User: The target is a DUF465 domain-containing protein from Alphaproteobacteria, and the binder is a nanobody.

Target sequence: MGFELSPEEIEAFTAELARLREEHRDLDSAIDALERMGAINQIQVQRLKKRKLYLKDRITQIEDALTPDIIA

Starting nanobody: QVQLVESGGGLVQAGGSLRLSCAASGRTSSIVAMGWFRRAPGKEREFVATILVTYGLTFYTDSVKGRFTISRDHAKNTVSLQMNSLRPEDTAVYYCAAVVLLNPDNPRDQRFYWGQGTRVTVSA

Here is the predicted structure of the unmutated complex.
Amino acid sequence: MGFELSPEEIEAFTAELARLREEHRDLDSAIDALERMGAINQIQVQRLKKRKLYLKDRITQIEDALTPDIIA
Amino acid sequence: QVQLVESGGGLVQAGGSLRLSCAASGRTSSIVAMGWFRRAPGKEREFVATILVTYGLTFYTDSVKGRFTISRDHAKNTVSLQMNSLRPEDTAVYYCAAVVLLNPDNPRDQRFYWGQGTRVTVSA
């Protein structure tokens, strides 16, 4: 991201971050529920875990973009 | 608290079909997943099928894939198990289960609830 974000860009990133955080929490709950049910070691569960990692990476990228650089 | 009531069990001949139903009541808004387990005589309870509430994704134990179908009525918090091509080894008490999220701020703070079971007998 550039040095400075427009108000429109900040609003868009903030909205996207909220959506990603919600999806990550839901997926975390879903994976935990599947493990408790015993539906583990299936390819579909592995794909969900990969999606969860992707979401975490994306969240971190946006958080970094929204965090002002410390200049002093 | 969540309460689960199963129905639809009975006696059927091999090759036949049954449809089990499970209705959830109580604090159902926090259900993350619903599913079915079974206990055959002298055996431990085993996983059969589950459906995730949010995603609608379904998961099955290998021995029932292609024969059993789990589905959910989103309006009524009811889950069903359509059991086709039944075999004598499917004979068991079938239990409905639900996983409930206890704390929305902690996605792993979950609790299992169980139904009383419904008996399925498949004769040769």

Where do they meet?

Advisor: The site covers a helical stretch of the target from R25 to M37, the following loop, and helical residues Q44, V45 and L48. Numbering is sequential along each chain, without an antibody scheme. All structures and binding effects here are computed rather than measured.

User: What does R108H do in the nanobody's CDR3?

Advisor: It is predicted to bind better than the start, and is carried forward. Arginine forms a salt bridge with target D28 but lies near the positive target K52. Histidine instead hydrogen-bonds to target D28 and D32, probably engaging this acidic patch with less repulsion.

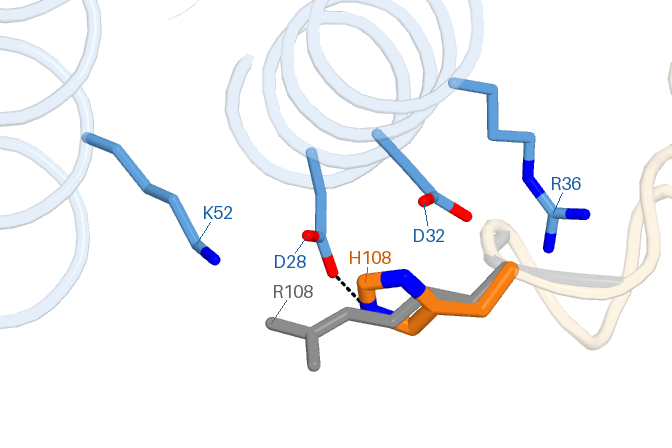
R108H is shown with the old side chain gray, the new one orange, and target D28, D32, R36 and K52 blue. Dashes in these pictures mark polar contacts in a single prediction; some don't hold up in repeat predictions, and the text doesn't count them.

User: What about adding F112R, also in CDR3?

Advisor: Predicted binding improves again, making this the best design so far. Phenylalanine rests against target R36 and M37; arginine keeps the M37 contact and hydrogen-bonds to the R36 backbone. A positive charge may suit the exposed carbonyls at this helix end. Elsewhere, binder T58 gains a backbone hydrogen bond to target Q44.

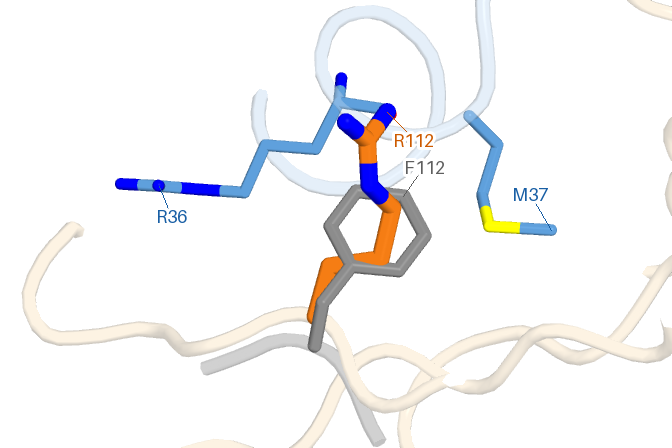
F112R is shown beside target R36 and M37.

User: And R112Y?

Advisor: This variant is predicted to bind far worse, so arginine stays. Tyrosine still bonds to the target R36 backbone, but its packing shifts from M37 to R36, and binder T58 and H108 lose their hydrogen bonds to target Q44 and D32, respectively. The bond to R36 alone is apparently not enough.

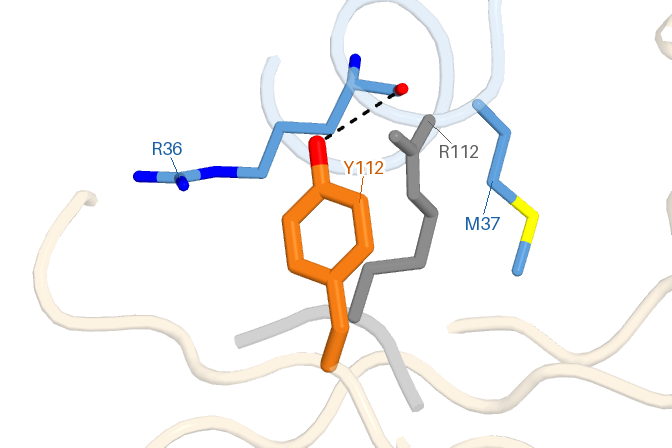
R112Y is shown beside target R36 and M37.

User: How does A33Q in the binder's CDR1 fare?

Advisor: It is predicted to bind far worse than the best design so far. The alanine only grazes target A33 and M37. Glutamine may be too large here, but the variant cannot be placed reliably on the target, so its contacts are unknown.

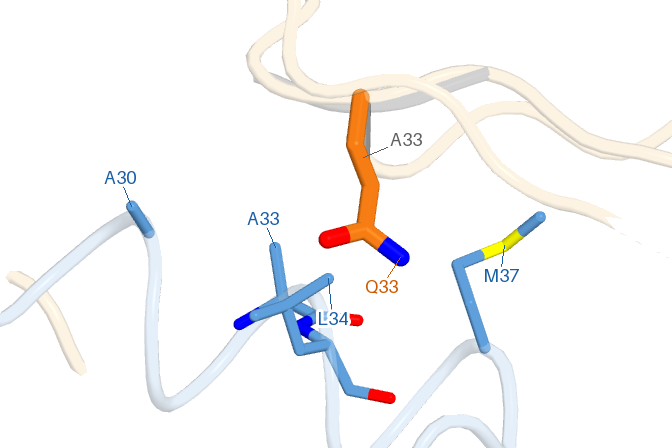
The A33Q variant is laid onto the earlier pose, with target A30, A33, L34 and M37.

User: What happens with R112K?

Advisor: Predicted binding is about the same, and arginine is retained. Lysine preserves the hydrogen bond to the target R36 backbone without packing against M37. This suggests that a flexible, positive side chain matters more than that packing.

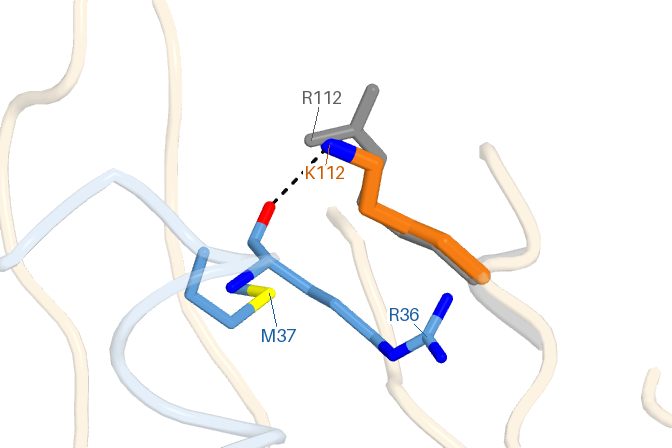
R112K is shown with target R36 and M37.

User: And Y55L in CDR2?

Advisor: It is predicted to bind about equally well, so tyrosine remains. Tyrosine hydrogen-bonds to the target L27 backbone and lies against A30, whereas leucine only brushes both. Those contacts seem dispensable in this design.

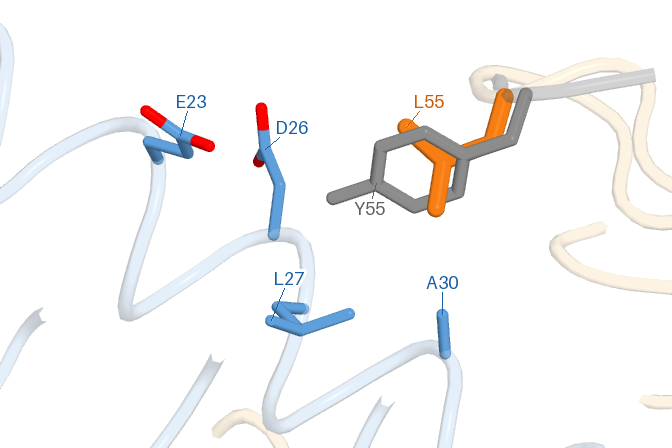
Y55L is shown with target E23, D26, L27 and A30.

User: What about L52E in CDR2 together with Q110I in CDR3?

Advisor: The pair is predicted to bind far worse and is dropped. Glutamate keeps leucine's contacts with target A30 and L34, but puts a charge against these nonpolar residues. Isoleucine preserves glutamine's packing while losing its hydrogen bonds to target S29, A33 and R36. Either replacement could be costly, and their effects cannot be separated.

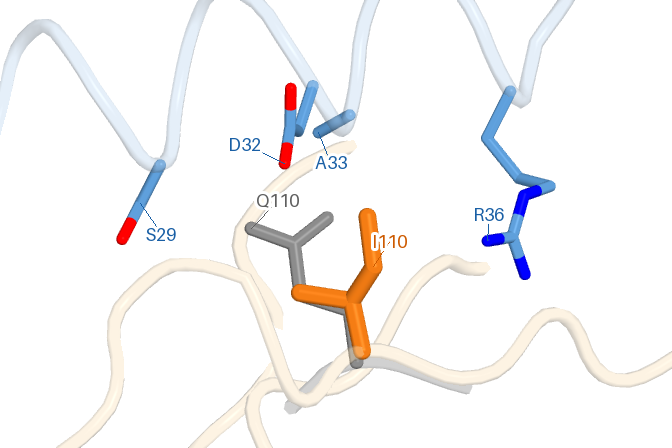
Q110I is shown with target S29, D32, A33 and R36.

User: What does F59M do in CDR2?

Advisor: Binding is predicted to be worse, so phenylalanine stays. Both side chains touch target L34, A39, Q44 and V45, although binder H108 loses its packing against target D32. A rigid ring may fill this largely hydrophobic patch better than flexible methionine.

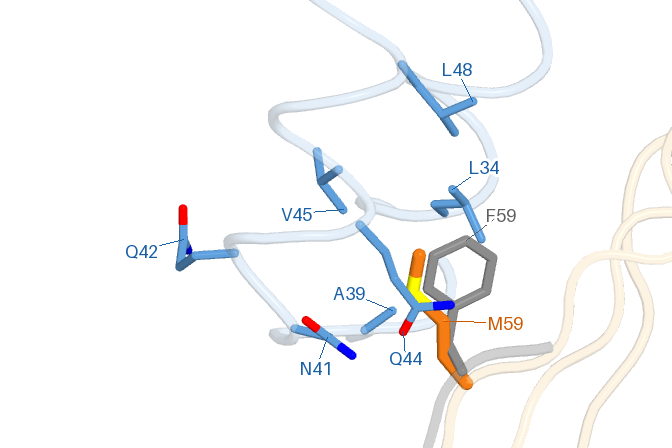
F59M is shown among target L34, A39, N41, Q42, Q44, V45 and L48.

User: And D105A in CDR3?

Advisor: Predicted binding is essentially unchanged, and the replacement is not kept. Aspartate only skims target R25, and alanine makes no consistent contact. The opposite charges apparently contribute little at this edge of the interface.

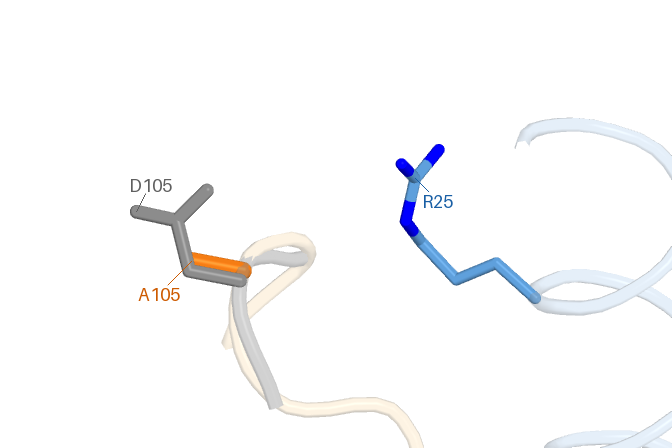
D105A is shown near target R25.

User: How about G35Q in CDR1?

Advisor: This variant is predicted to bind far worse, leaving glycine in place. Both residues make only marginal contact with target M37, but the surroundings rearrange. Among other shifts, binder F37 loses M37 while binder F47 gains it, and binder V32 leaves target A33. The added bulk may displace neighbouring side chains.

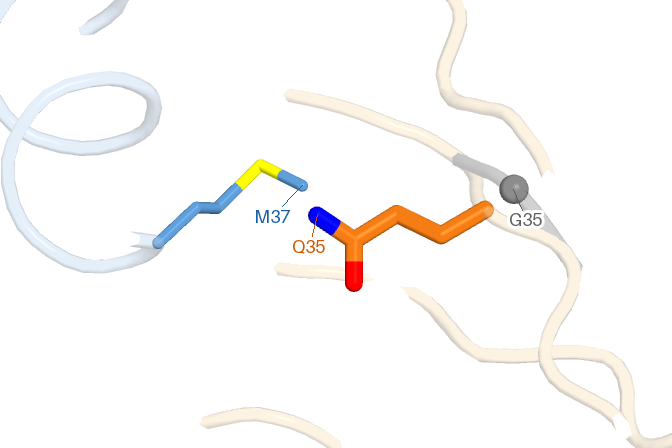
G35Q is shown near target M37, with the old binder laid onto the new pose.

User: What about M34E in CDR1 with T54K in CDR2?

Advisor: Together they are predicted to bind better, and both enter the best design so far. Threonine has no lasting target contact, whereas lysine lies against target D26 and forms a salt bridge. Binder position 34 only grazes target M37 before and after. The salt bridge is a plausible explanation, but neither replacement is tested alone.

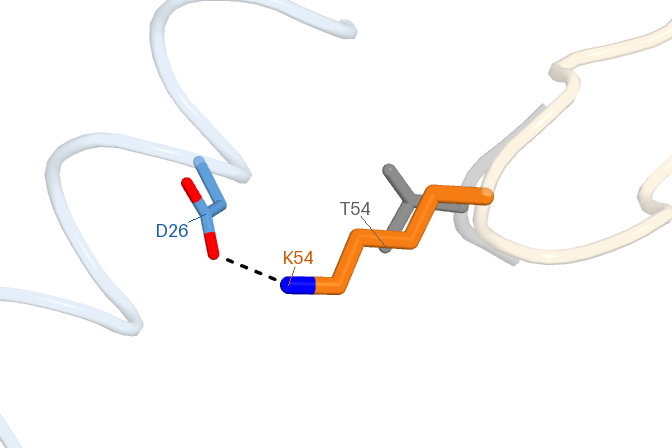
T54K is shown beside target D26.

User: And P107T in CDR3?

Advisor: It is predicted to bind much like the best design so far, which keeps proline. Both residues rest against target R25 and S29. Threonine trades packing against target D28 and a backbone hydrogen bond to S29 for a hydrogen bond to D28, perhaps an even exchange.

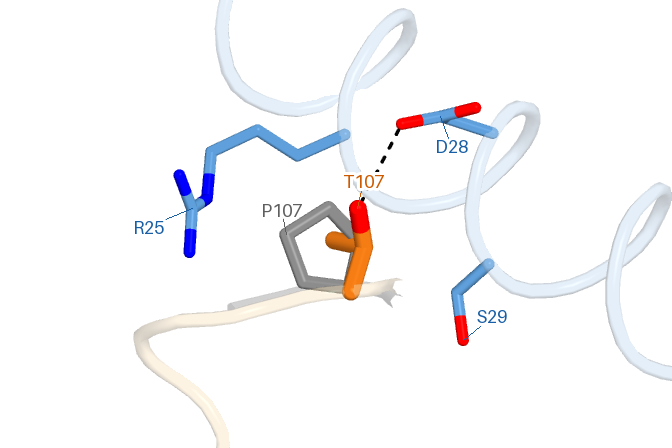
P107T is shown with target R25, D28 and S29.

User: What do Y55I and T58N do together in CDR2?

Advisor: They give worse predicted binding, and neither is kept. Isoleucine contacts target L27 and A30 but lacks tyrosine's hydrogen bond to the L27 backbone. With asparagine, the backbone bond to target Q44 disappears, and binder K54 also stops packing against target D26. Since leucine is tolerated at binder position 55, T58N may be responsible, though this variant cannot establish that.

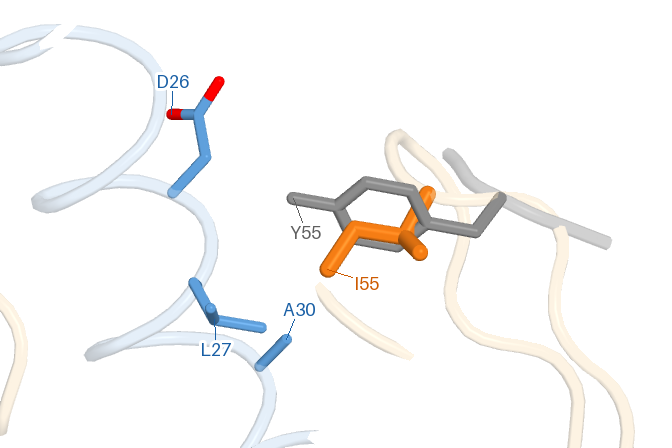
Y55I is shown with target D26, L27 and A30.

User: How does R112Y fare with binder E34 and K54 present?

Advisor: It is predicted to bind worse here too, so arginine remains. Tyrosine leans against target R36 without arginine's hydrogen bond to its backbone, and binder T58 again loses its bond to target Q44. Taken together, the variants at 112 suggest a preference for flexible, positive side chains over aromatic ones.

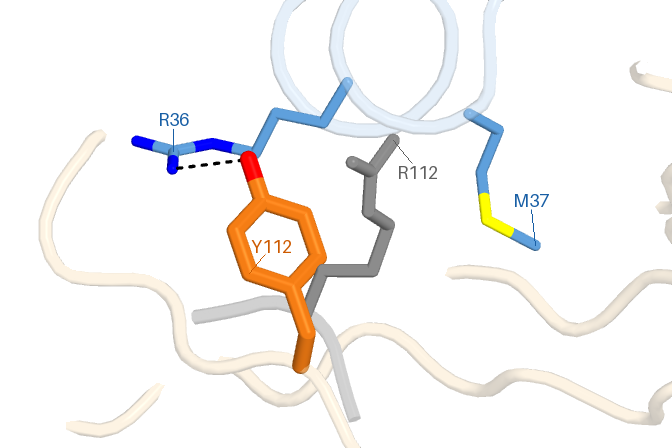
R112Y is shown in this design with target R36 and M37.

User: What about L52Y?

Advisor: Far worse binding is predicted, and leucine stays. Leucine sits against target A30 and L34, while tyrosine keeps only A30. Nearby binder Y55 also loses its hold on target L27 and A30. The larger ring probably fits poorly against the helix and disturbs CDR2.

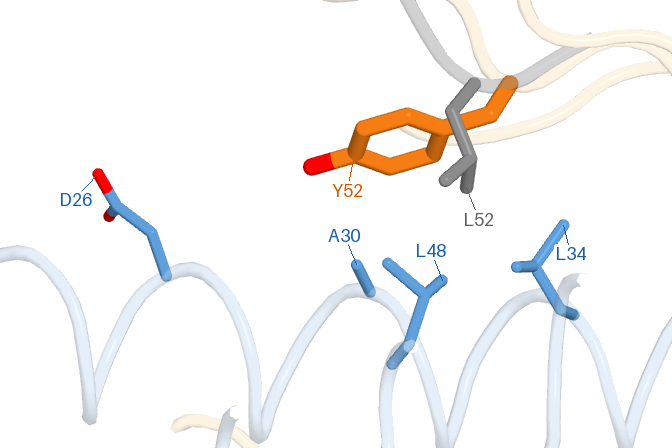
L52Y is shown with target D26, A30, L34 and L48.

User: And T50L in CDR2?

Advisor: It is predicted to bind far worse and is not kept. Threonine touches target M37, and leucine reaches L34 as well. However, binder F47, F59 and V99 lose their packing against target G38, A39 and R36, respectively. The extra bulk may wedge the surfaces apart.

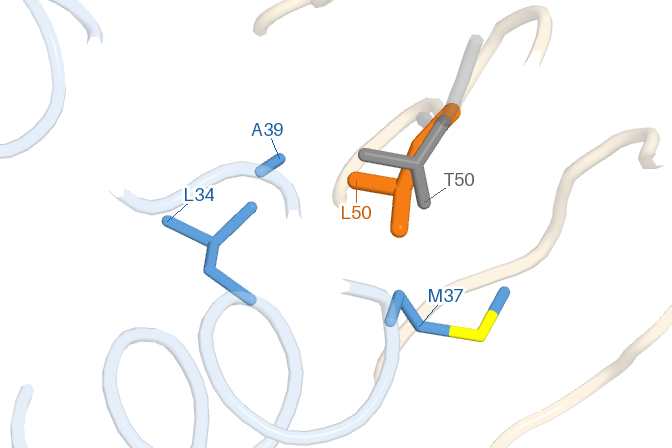
T50L is shown with target L34, M37 and A39.

User: Which design is best overall?

Advisor: The variant carrying M34E, T54K, R108H and F112R, which is predicted to bind far better than the start and has a confidently modelled interface.

Its sequence: QVQLVESGGGLVQAGGSLRLSCAASGRTSSIVAEGWFRRAPGKEREFVATILVKYGLTFYTDSVKGRFTISRDHAKNTVSLQMNSLRPEDTAVYYCAAVVLLNPDNPHDQRRYWGQGTRVTVSA

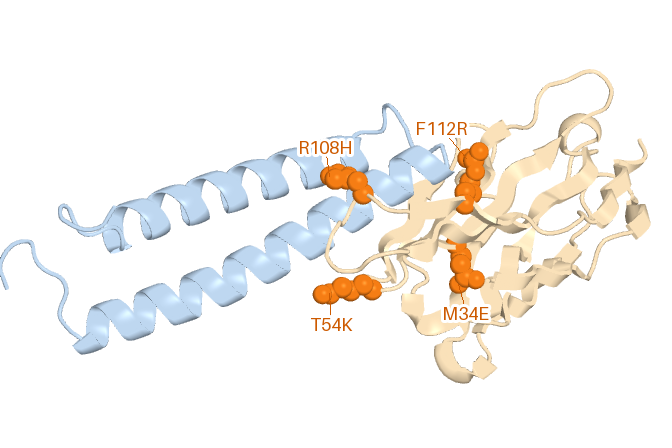
The whole final complex has the target pale blue, the binder pale orange, and side chains that differ from the start as orange spheres.

User: What does this target want from a binder?

Advisor: The predictions favor a closely fitted, largely nonpolar centre. Binder F37, T50, A97 and V99 surround target M37, while leucine at 52 and phenylalanine at 59 cover target L34.

Around that centre, they favor polar partners: histidine at 108 for target D28 and D32, and arginine or lysine at 112 for the target R36 backbone. Glutamine at 110, bonding along the helix, and lysine at 54, facing target D26, also look useful, although their evidence comes from paired replacements. Binder positions 55, 105 and 107 tolerate some change.

The predictions argue against extra bulk at binder positions 33, 35, 50 and 52, methionine at 59, an aromatic ring at 112, and possibly a negative charge at 52.